Student: The target is an HMA domain-containing protein from a Planctomycetaceae bacterium, possibly just one domain of it: MKVLQTTVFAALVLAFCGNVSEAGRVTVKGVHLCCGACVSAAQETLGDVKGISKPAADRNSKTVSFTATDDKAAQNAINALAKAGFHGSATHGKKKISFPASGAKKGEKANKITLTGIHLCCGACVTGAQKALQVVKGAATIEFDRKLKVARIIGKDIDVTAAVAALNKGGFHGTLKRDK

The starting design is a 93-residue minibinder: LKVLIIHIIREALRREIRRVYREERREARELYRSIMRNLNGLGPADDVDPEYTRDHKEKSERRHMRKMRELYREEREEMEMLEIIVRTLLALA

Backbone model:
Amino acid sequence: MKVLQTTVFAALVLAFCGNVSEAGRVTVKGVHLCCGACVSAAQETLGDVKGISKPAADRNSKTVSFTATDDKAAQNAINALAKAGFHGSATHGKKKISFPASGAKKGEKANKITLTGIHLCCGACVTGAQKALQVVKGAATIEFDRKLKVARIIGKDIDVTAAVAALNKGGFHGTLKRDK
Amino acid sequence: LKVLIIHIIREALRREIRRVYREERREARELYRSIMRNLNGLGPADDVDPEYTRDHKEKSERRHMRKMRELYREEREEMEMLEIIVRTLLALA
Repeated sequence: MKVLQTTVFAALVLAFCGNVSEAGRVTVKGVHLCCGACVSAAQETLGDVKGISKPAADRNSKTVSFTATDDKAAQNAINALAKAGFHGSATHGKKKISFPASGAKKGEKANKITLTGIHLCCGACVTGAQKALQVVKGAATIEFDRKLKVARIIGKDIDVTAAVAALNKGGFHGTLKRDK
Repeated sequence: LKVLIIHIIREALRREIRRVYREERREARELYRSIMRNLNGLGPADDVDPEYTRDHKEKSERRHMRKMRELYREEREEMEMLEIIVRTLLALA
């Protein structure tokens, strides 16, 4: 009903001289896009989201962009990118859109941190995630499992929020797993 | 006069429905080609598991075929709804 609904809505707006809600371009900067597999994964993820058109991913600028029909569609697309293991700074027009939280609690410390759902499709992804996490104070060992999309940070008295922030700054999203 | 106006609007809306869905199908094909081009361009230096690449290509193909079927179905449904509206308006004319 895309065309018929749009036509009826436009006619009603003209009759009332009201404002029209409109589609907007969403831009996500700082996304980890190191290889063709990263680019295709981001494009594929966005291609599955309703209300999204013209998805694009550019390796050189580390930017993912797309057109969203409304704010809900834009948020759904950001949530989908996060679930696929991507993170970045998202704007829809002038409005910032938040990525889903990784589950860290304020002030939480740990000796072992497990983050899941990280996009680790290629060697450059692992290298990028490793480099991103090397700034984490208290970390002694950082392990990755590409097939499980897992990073494990082992050390002493590690600030969990700082670890999540470091991963996100590298353009990766991960969800904190608390099993034990 | 009313009948003529209804037919003019019907033809304009039919053209617009065809145009919109033709463009959406074009965009869907371009996305699929871009995804496949990037996956086909992977080499040994990228260090990507060949099984991952194969699975991704298969999933992308299934998604594309599903999207194309969805777009054809939606166009058909919108044309059918327009015909119902036109038939109703003609009955009232």

How does it sit on the target?

Tutor: No binder here has been made or tested; structures and outcomes alike are computed. The binder has two helices joined by a loop. Its E16, I17, V20, Y21, E24, E74, E78, M81 and L82 gather around the target's N-terminal residues, M1 to L4. Nearer the loop, binder L31, S34, I35, N38, L39, H56, S60 and R63 line the target helix running from G36 to D48. In the loop itself, L42 covers the start of that helix, while D47 and V48 reach the target's C122, G123 and R146.

Student: So if I introduce L31I+N38D in the first trial, does predicted binding go down?

Tutor: Yes, it drops sharply. In the starting binder's first helix, L31 rests against target Q43 and P55, while N38 touches target G36 and V39 and hydrogen-bonds to Q43. The variant has no reliable modelled position, so its contacts are unknown. Isoleucine's branch near the backbone may fit poorly, or aspartate's charge may be costly to bury. The starting design remains the parent sequence, on which the next swaps are made.

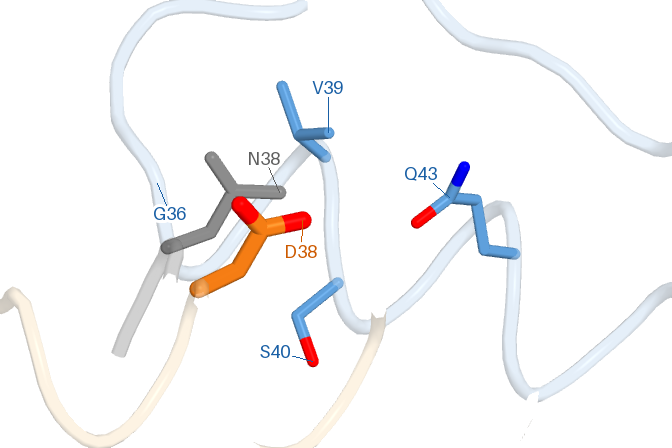
Binder swap N38D beside target G36, V39, S40 and Q43, with the old side chain gray, the new one orange and target residues blue. The close-ups each come from a single predicted structure, whose polar contacts are dashed; only those that persist from model to model count as bonds in the text.

Student: True or false: relative to the parent sequence, N38G+L89A is predicted to favor binding.

Tutor: True. Glycine gives up the hydrogen bond to target Q43 and only grazes G36, A37 and S40, while binder H56 gains contact with target E44. Position 89, in the binder's second helix, has no lasting target contact with either side chain. Removing the asparagine may let the helices settle together, though neither swap is tried alone. Both carry forward.

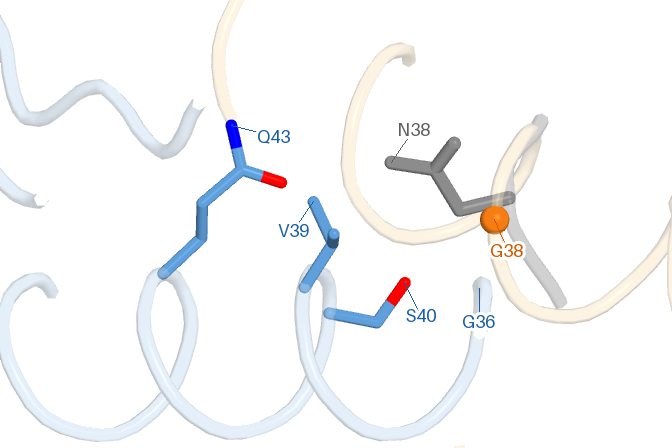
Binder swap N38G beside target G36, V39, S40 and Q43.

Student: Does the binder's L4S variant retain less predicted affinity than the parent sequence?

Tutor: No, it retains about the same. The binder's L4 lies early in the first helix, and neither leucine nor serine engages the target steadily there, which probably explains the indifference. The swap is not kept.

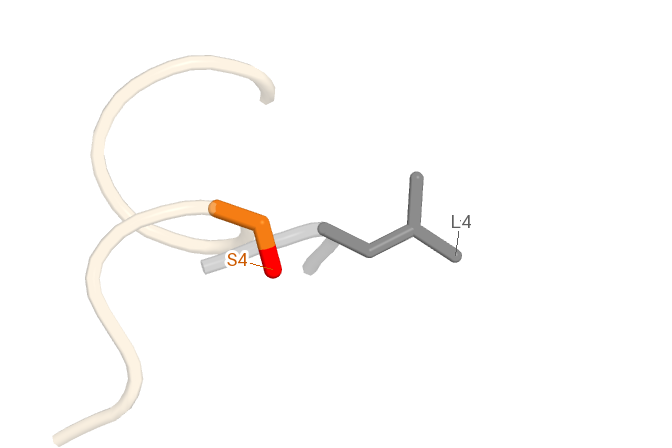
Binder swap L4S, with no target residue near enough to be drawn.

Student: What happens to binding when the binder carries L42A?

Tutor: Binding is predicted to deteriorate. The loop leucine covers target G36 and A37, whereas alanine reaches only A37. Binder H56 also loses its packing against target S40, A41 and E44. New polar contacts, from binder L39 to target S40 and binder R63 to target D48, apparently do not compensate. Such small target residues seem to need a larger side chain to cover them, so L42 stays.

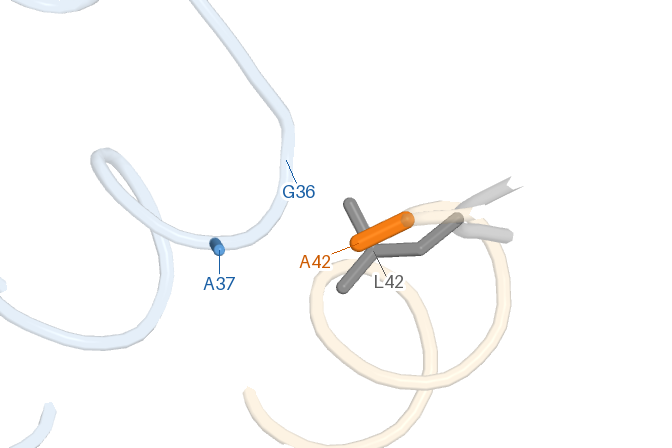
Binder swap L42A beside target G36 and A37.

Student: If we make H56M, do we lose affinity?

Tutor: No, we gain predicted affinity. In the second helix, histidine lies against target S40, A41 and E44. Methionine keeps A41 and E44, and binder V48 now reaches target A37. A flexible, nonpolar chain may suit the alanine methyl and the glutamate's carbon stem better than a rigid, polar ring does. H56M joins the parent sequence.

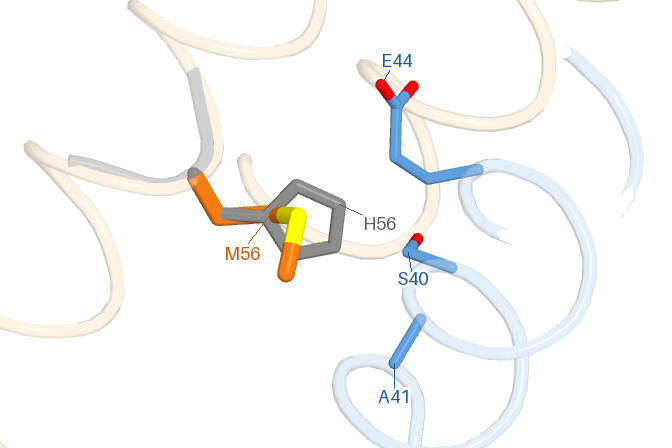
Binder swap H56M beside target S40, A41 and E44.

Student: What would you expect if E24N were applied to the binder?

Tutor: Expect roughly unchanged binding. E24, in the first helix, leans on target K2 and forms a salt bridge with it, while the shorter, neutral asparagine makes no lasting contact. Binder Y21 and E74 also let go of K2, and binder E51 gains a salt bridge to target K147. Exposed charge pairs often contribute little, which may be the case here. The parent sequence keeps E24.

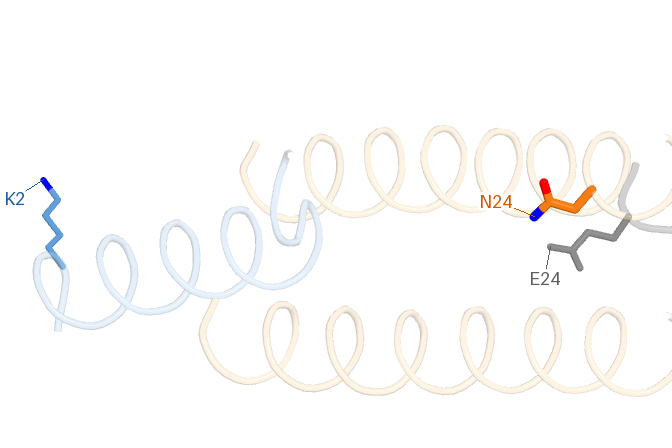
Binder swap E24N beside target K2.

Student: So if I introduce G41S, does computed binding go down?

Tutor: No, it holds steady. The glycine, at the end of the first helix, has no stable target contact, and serine only brushes target G36. Backbone hydrogen bonds appear from binder L39 to target S40 and binder D46 to target G123, while binder V48 leaves target A37. These shifts bring no clear benefit, and G41 stays.

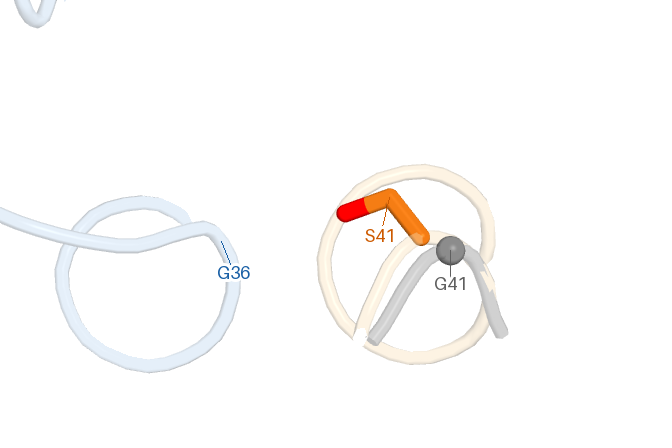
Binder swap G41S beside target G36.

Student: True or false: I5A+L42V would favor binding relative to the parent sequence.

Tutor: False; predicted binding is essentially unaffected. Binder position 5, in the first helix, has no steady partner before or after. In the loop, valine covers target G36 and A37 as leucine does. Alanine loses G36 and fares worse, so covering both may be what matters. Neither swap is carried forward.

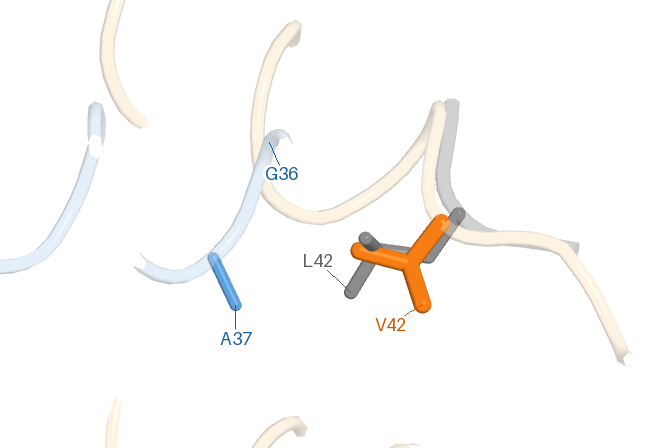
Binder swap L42V beside target G36 and A37.

Student: Does the E27Q+R63E variant retain less affinity than the parent sequence?

Tutor: Yes, it is predicted to retain far less. R63, in the second helix, lies along target E44, G47 and D48 and forms a salt bridge with E44. Glutamate instead puts a negative charge near D48. In the first helix, E27 rests on target K54, whereas glutamine only skims S53 and K54. Target D48 also trades its salt bridge with binder R66 for one with K59. Repulsion is a plausible cause, but this trial does not separate the swaps. Both are dropped.

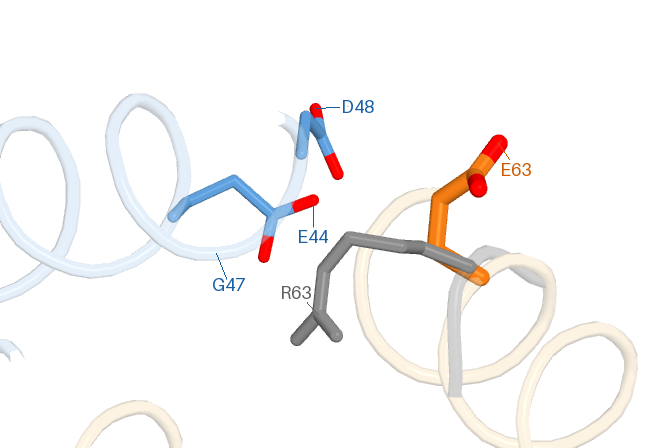
Binder swap R63E beside target E44, G47 and D48.

Student: What happens to binding when the binder carries I17M+E77L?

Tutor: Modelled binding stays about level. In the first helix, I17 contacts target V3, and the longer methionine reaches target L4 too. Position 77, in the second helix, hardly meets target M1 as either glutamate or leucine. The added nonpolar surface brings no evident gain, so the parent sequence stands.

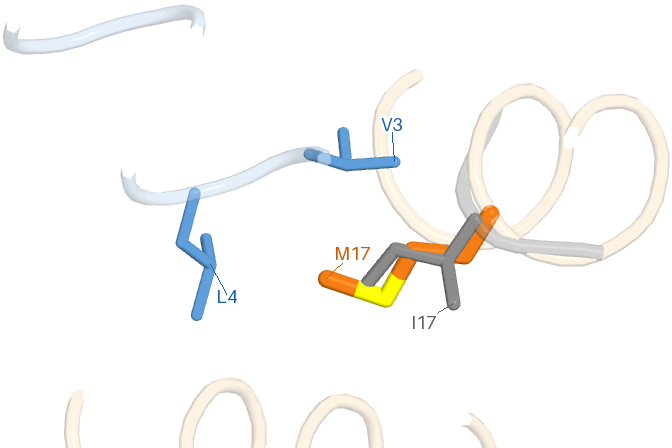
Binder swap I17M beside target V3 and L4.

Student: If we make L31F+R66E, do we lose affinity?

Tutor: Yes, predicted affinity falls. Phenylalanine keeps leucine's contacts with target Q43 and P55 and adds G47. In the second helix, R66E removes a salt bridge to target D48, although binder K59 forms one instead. Binder R63 loses packing against target E44 and D48, and binder E27 leaves target K54. The bulky ring may displace its neighbors, the acidic patch may disfavor another glutamate, or both. Neither swap is kept.

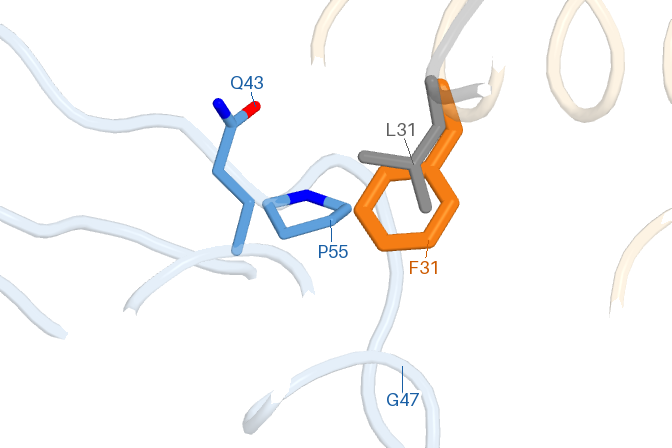
Binder swap L31F beside target Q43, G47 and P55.

Student: What would you expect from S34V+D47A?

Tutor: Expect weaker binding. S34, in the first helix, hydrogen-bonds to target Q43, which valine's side chain cannot do. In the loop, D47 forms a salt bridge with target R146, nestles against G123, and has backbone hydrogen bonds with both. Alanine keeps only the backbone bond to R146. Each swap removes polar contacts, so either could be responsible, and both are set aside.

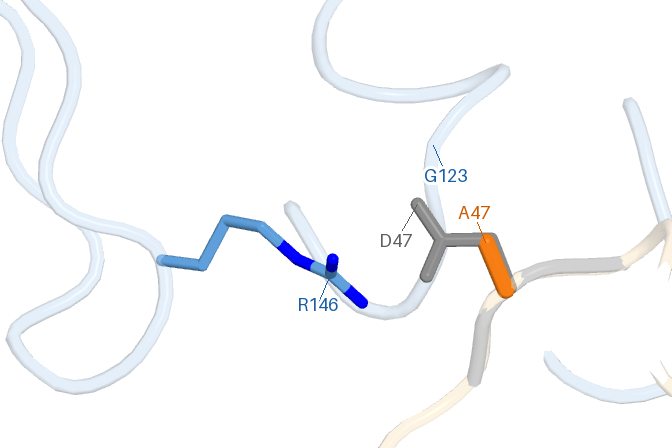
Binder swap D47A beside target G123 and R146.

Student: So if I introduce Y52V+M56H, does predicted binding go down?

Tutor: Yes, it drops. Y52, in the second helix, reaches target C121, and the shorter valine loses that contact. Histidine at 56 touches target S40 and A41 and hydrogen-bonds to E44, but binder V48 slips off target A37. M56H undoes an earlier gain, so it probably contributes; the cost of Y52V alone is unknown. The parent sequence keeps Y52 and M56.

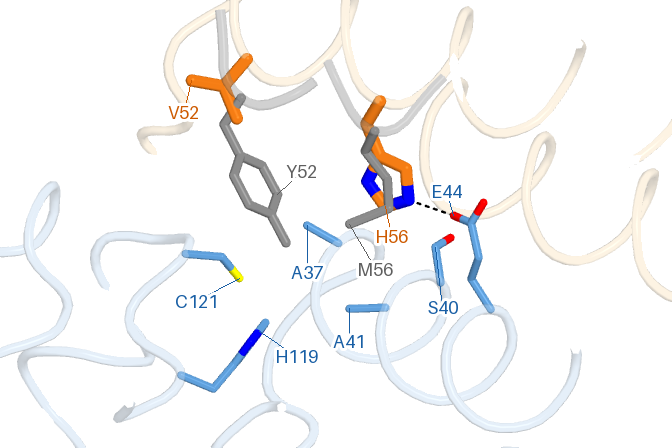
Binder swaps Y52V+M56H beside target A37, S40, A41, E44, H119 and C121.

Student: True or false: relative to the parent sequence, I35Y would favor binding.

Tutor: False; it is predicted to disfavor binding strongly. I35, in the first helix, sits against target Q43 and E44 and has a backbone hydrogen bond with S40. The tyrosine variant cannot be placed on the target with confidence. A likely reading is that the large ring does not fit where the helices meet closely. I35 stays.

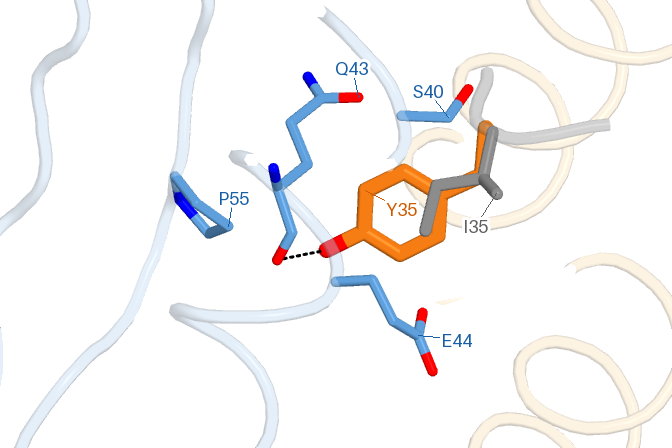
Binder swap I35Y beside target S40, Q43, E44 and P55.

Student: Does I17M alone retain less affinity than the parent sequence?

Tutor: No, computed affinity is about the same. Methionine again touches target L4 as well as V3, but binder L82 loses its own contact with that leucine, so one contact may simply replace another. This agrees with the paired trial, and the swap is not adopted.

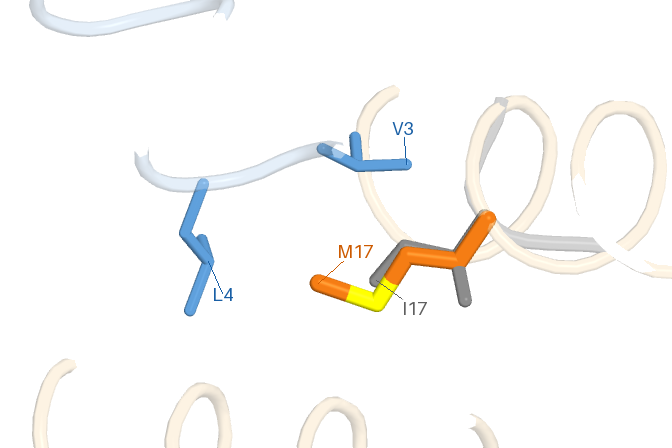
Binder swap I17M beside target V3 and L4.

Student: What happens to binding when the binder carries E16D+E27K?

Tutor: It is expected to weaken. Both positions are in the first helix. E16 lies against target V3, while the shorter aspartate only grazes V3 and T7. Lysine at 27 loses the contact with target K54, perhaps through repulsion between like charges. Binder Y21 and E24 also release target K2, which gains a salt bridge with binder E77. Similar losses are tolerated with E24N, so they may matter less. Neither swap is isolated, and neither is kept.

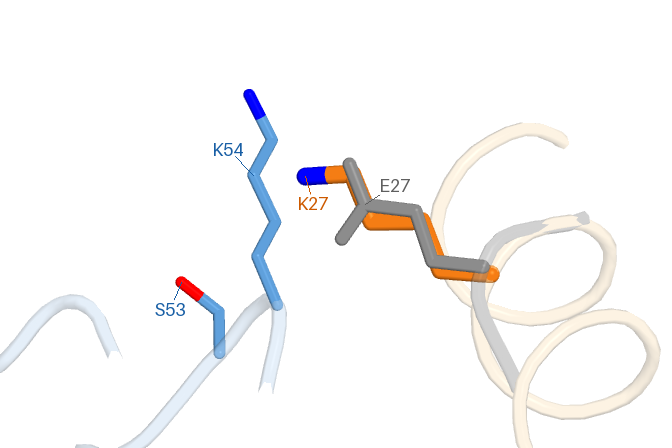
Binder swap E27K beside target S53 and K54.

Student: Which design comes out best overall?

Tutor: The one carrying N38G+H56M+L89A, which has a confidently modelled interface and is predicted to bind better than the start: LKVLIIHIIREALRREIRRVYREERREARELYRSIMRGLNGLGPADDVDPEYTRDMKEKSERRHMRKMRELYREEREEMEMLEIIVRTALALA

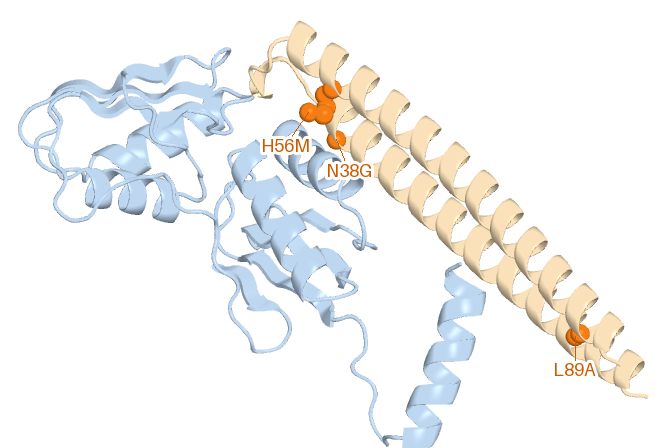
The whole final complex, with the target pale blue, the binder pale orange and the side chains changed by N38G+H56M+L89A as orange spheres.

Student: So what does this target want from a binder?

Tutor: The predictions favor well-sized nonpolar side chains against the target helix from G36 to D48. Single swaps give the clearest evidence: isoleucine over tyrosine at binder position 35, methionine over histidine at 56, and leucine over alanine at 42, where valine also seems to serve.

Paired swaps point, less certainly, to glycine at binder position 38, leucine at 31, a hydrogen-bonding serine at 34, and tyrosine at 52 to reach target C121. They also suggest complementary charges: binder R63 and R66 facing target E44 and D48, binder D47 facing target R146, and binder E27 near target K54. Around the target's N-terminus, binder positions 17 and 24 tolerate the swaps tried without gaining from them. The predictions argue against crowding position 35, trimming 42 to alanine, and placing acidic side chains opposite the target's acidic patch.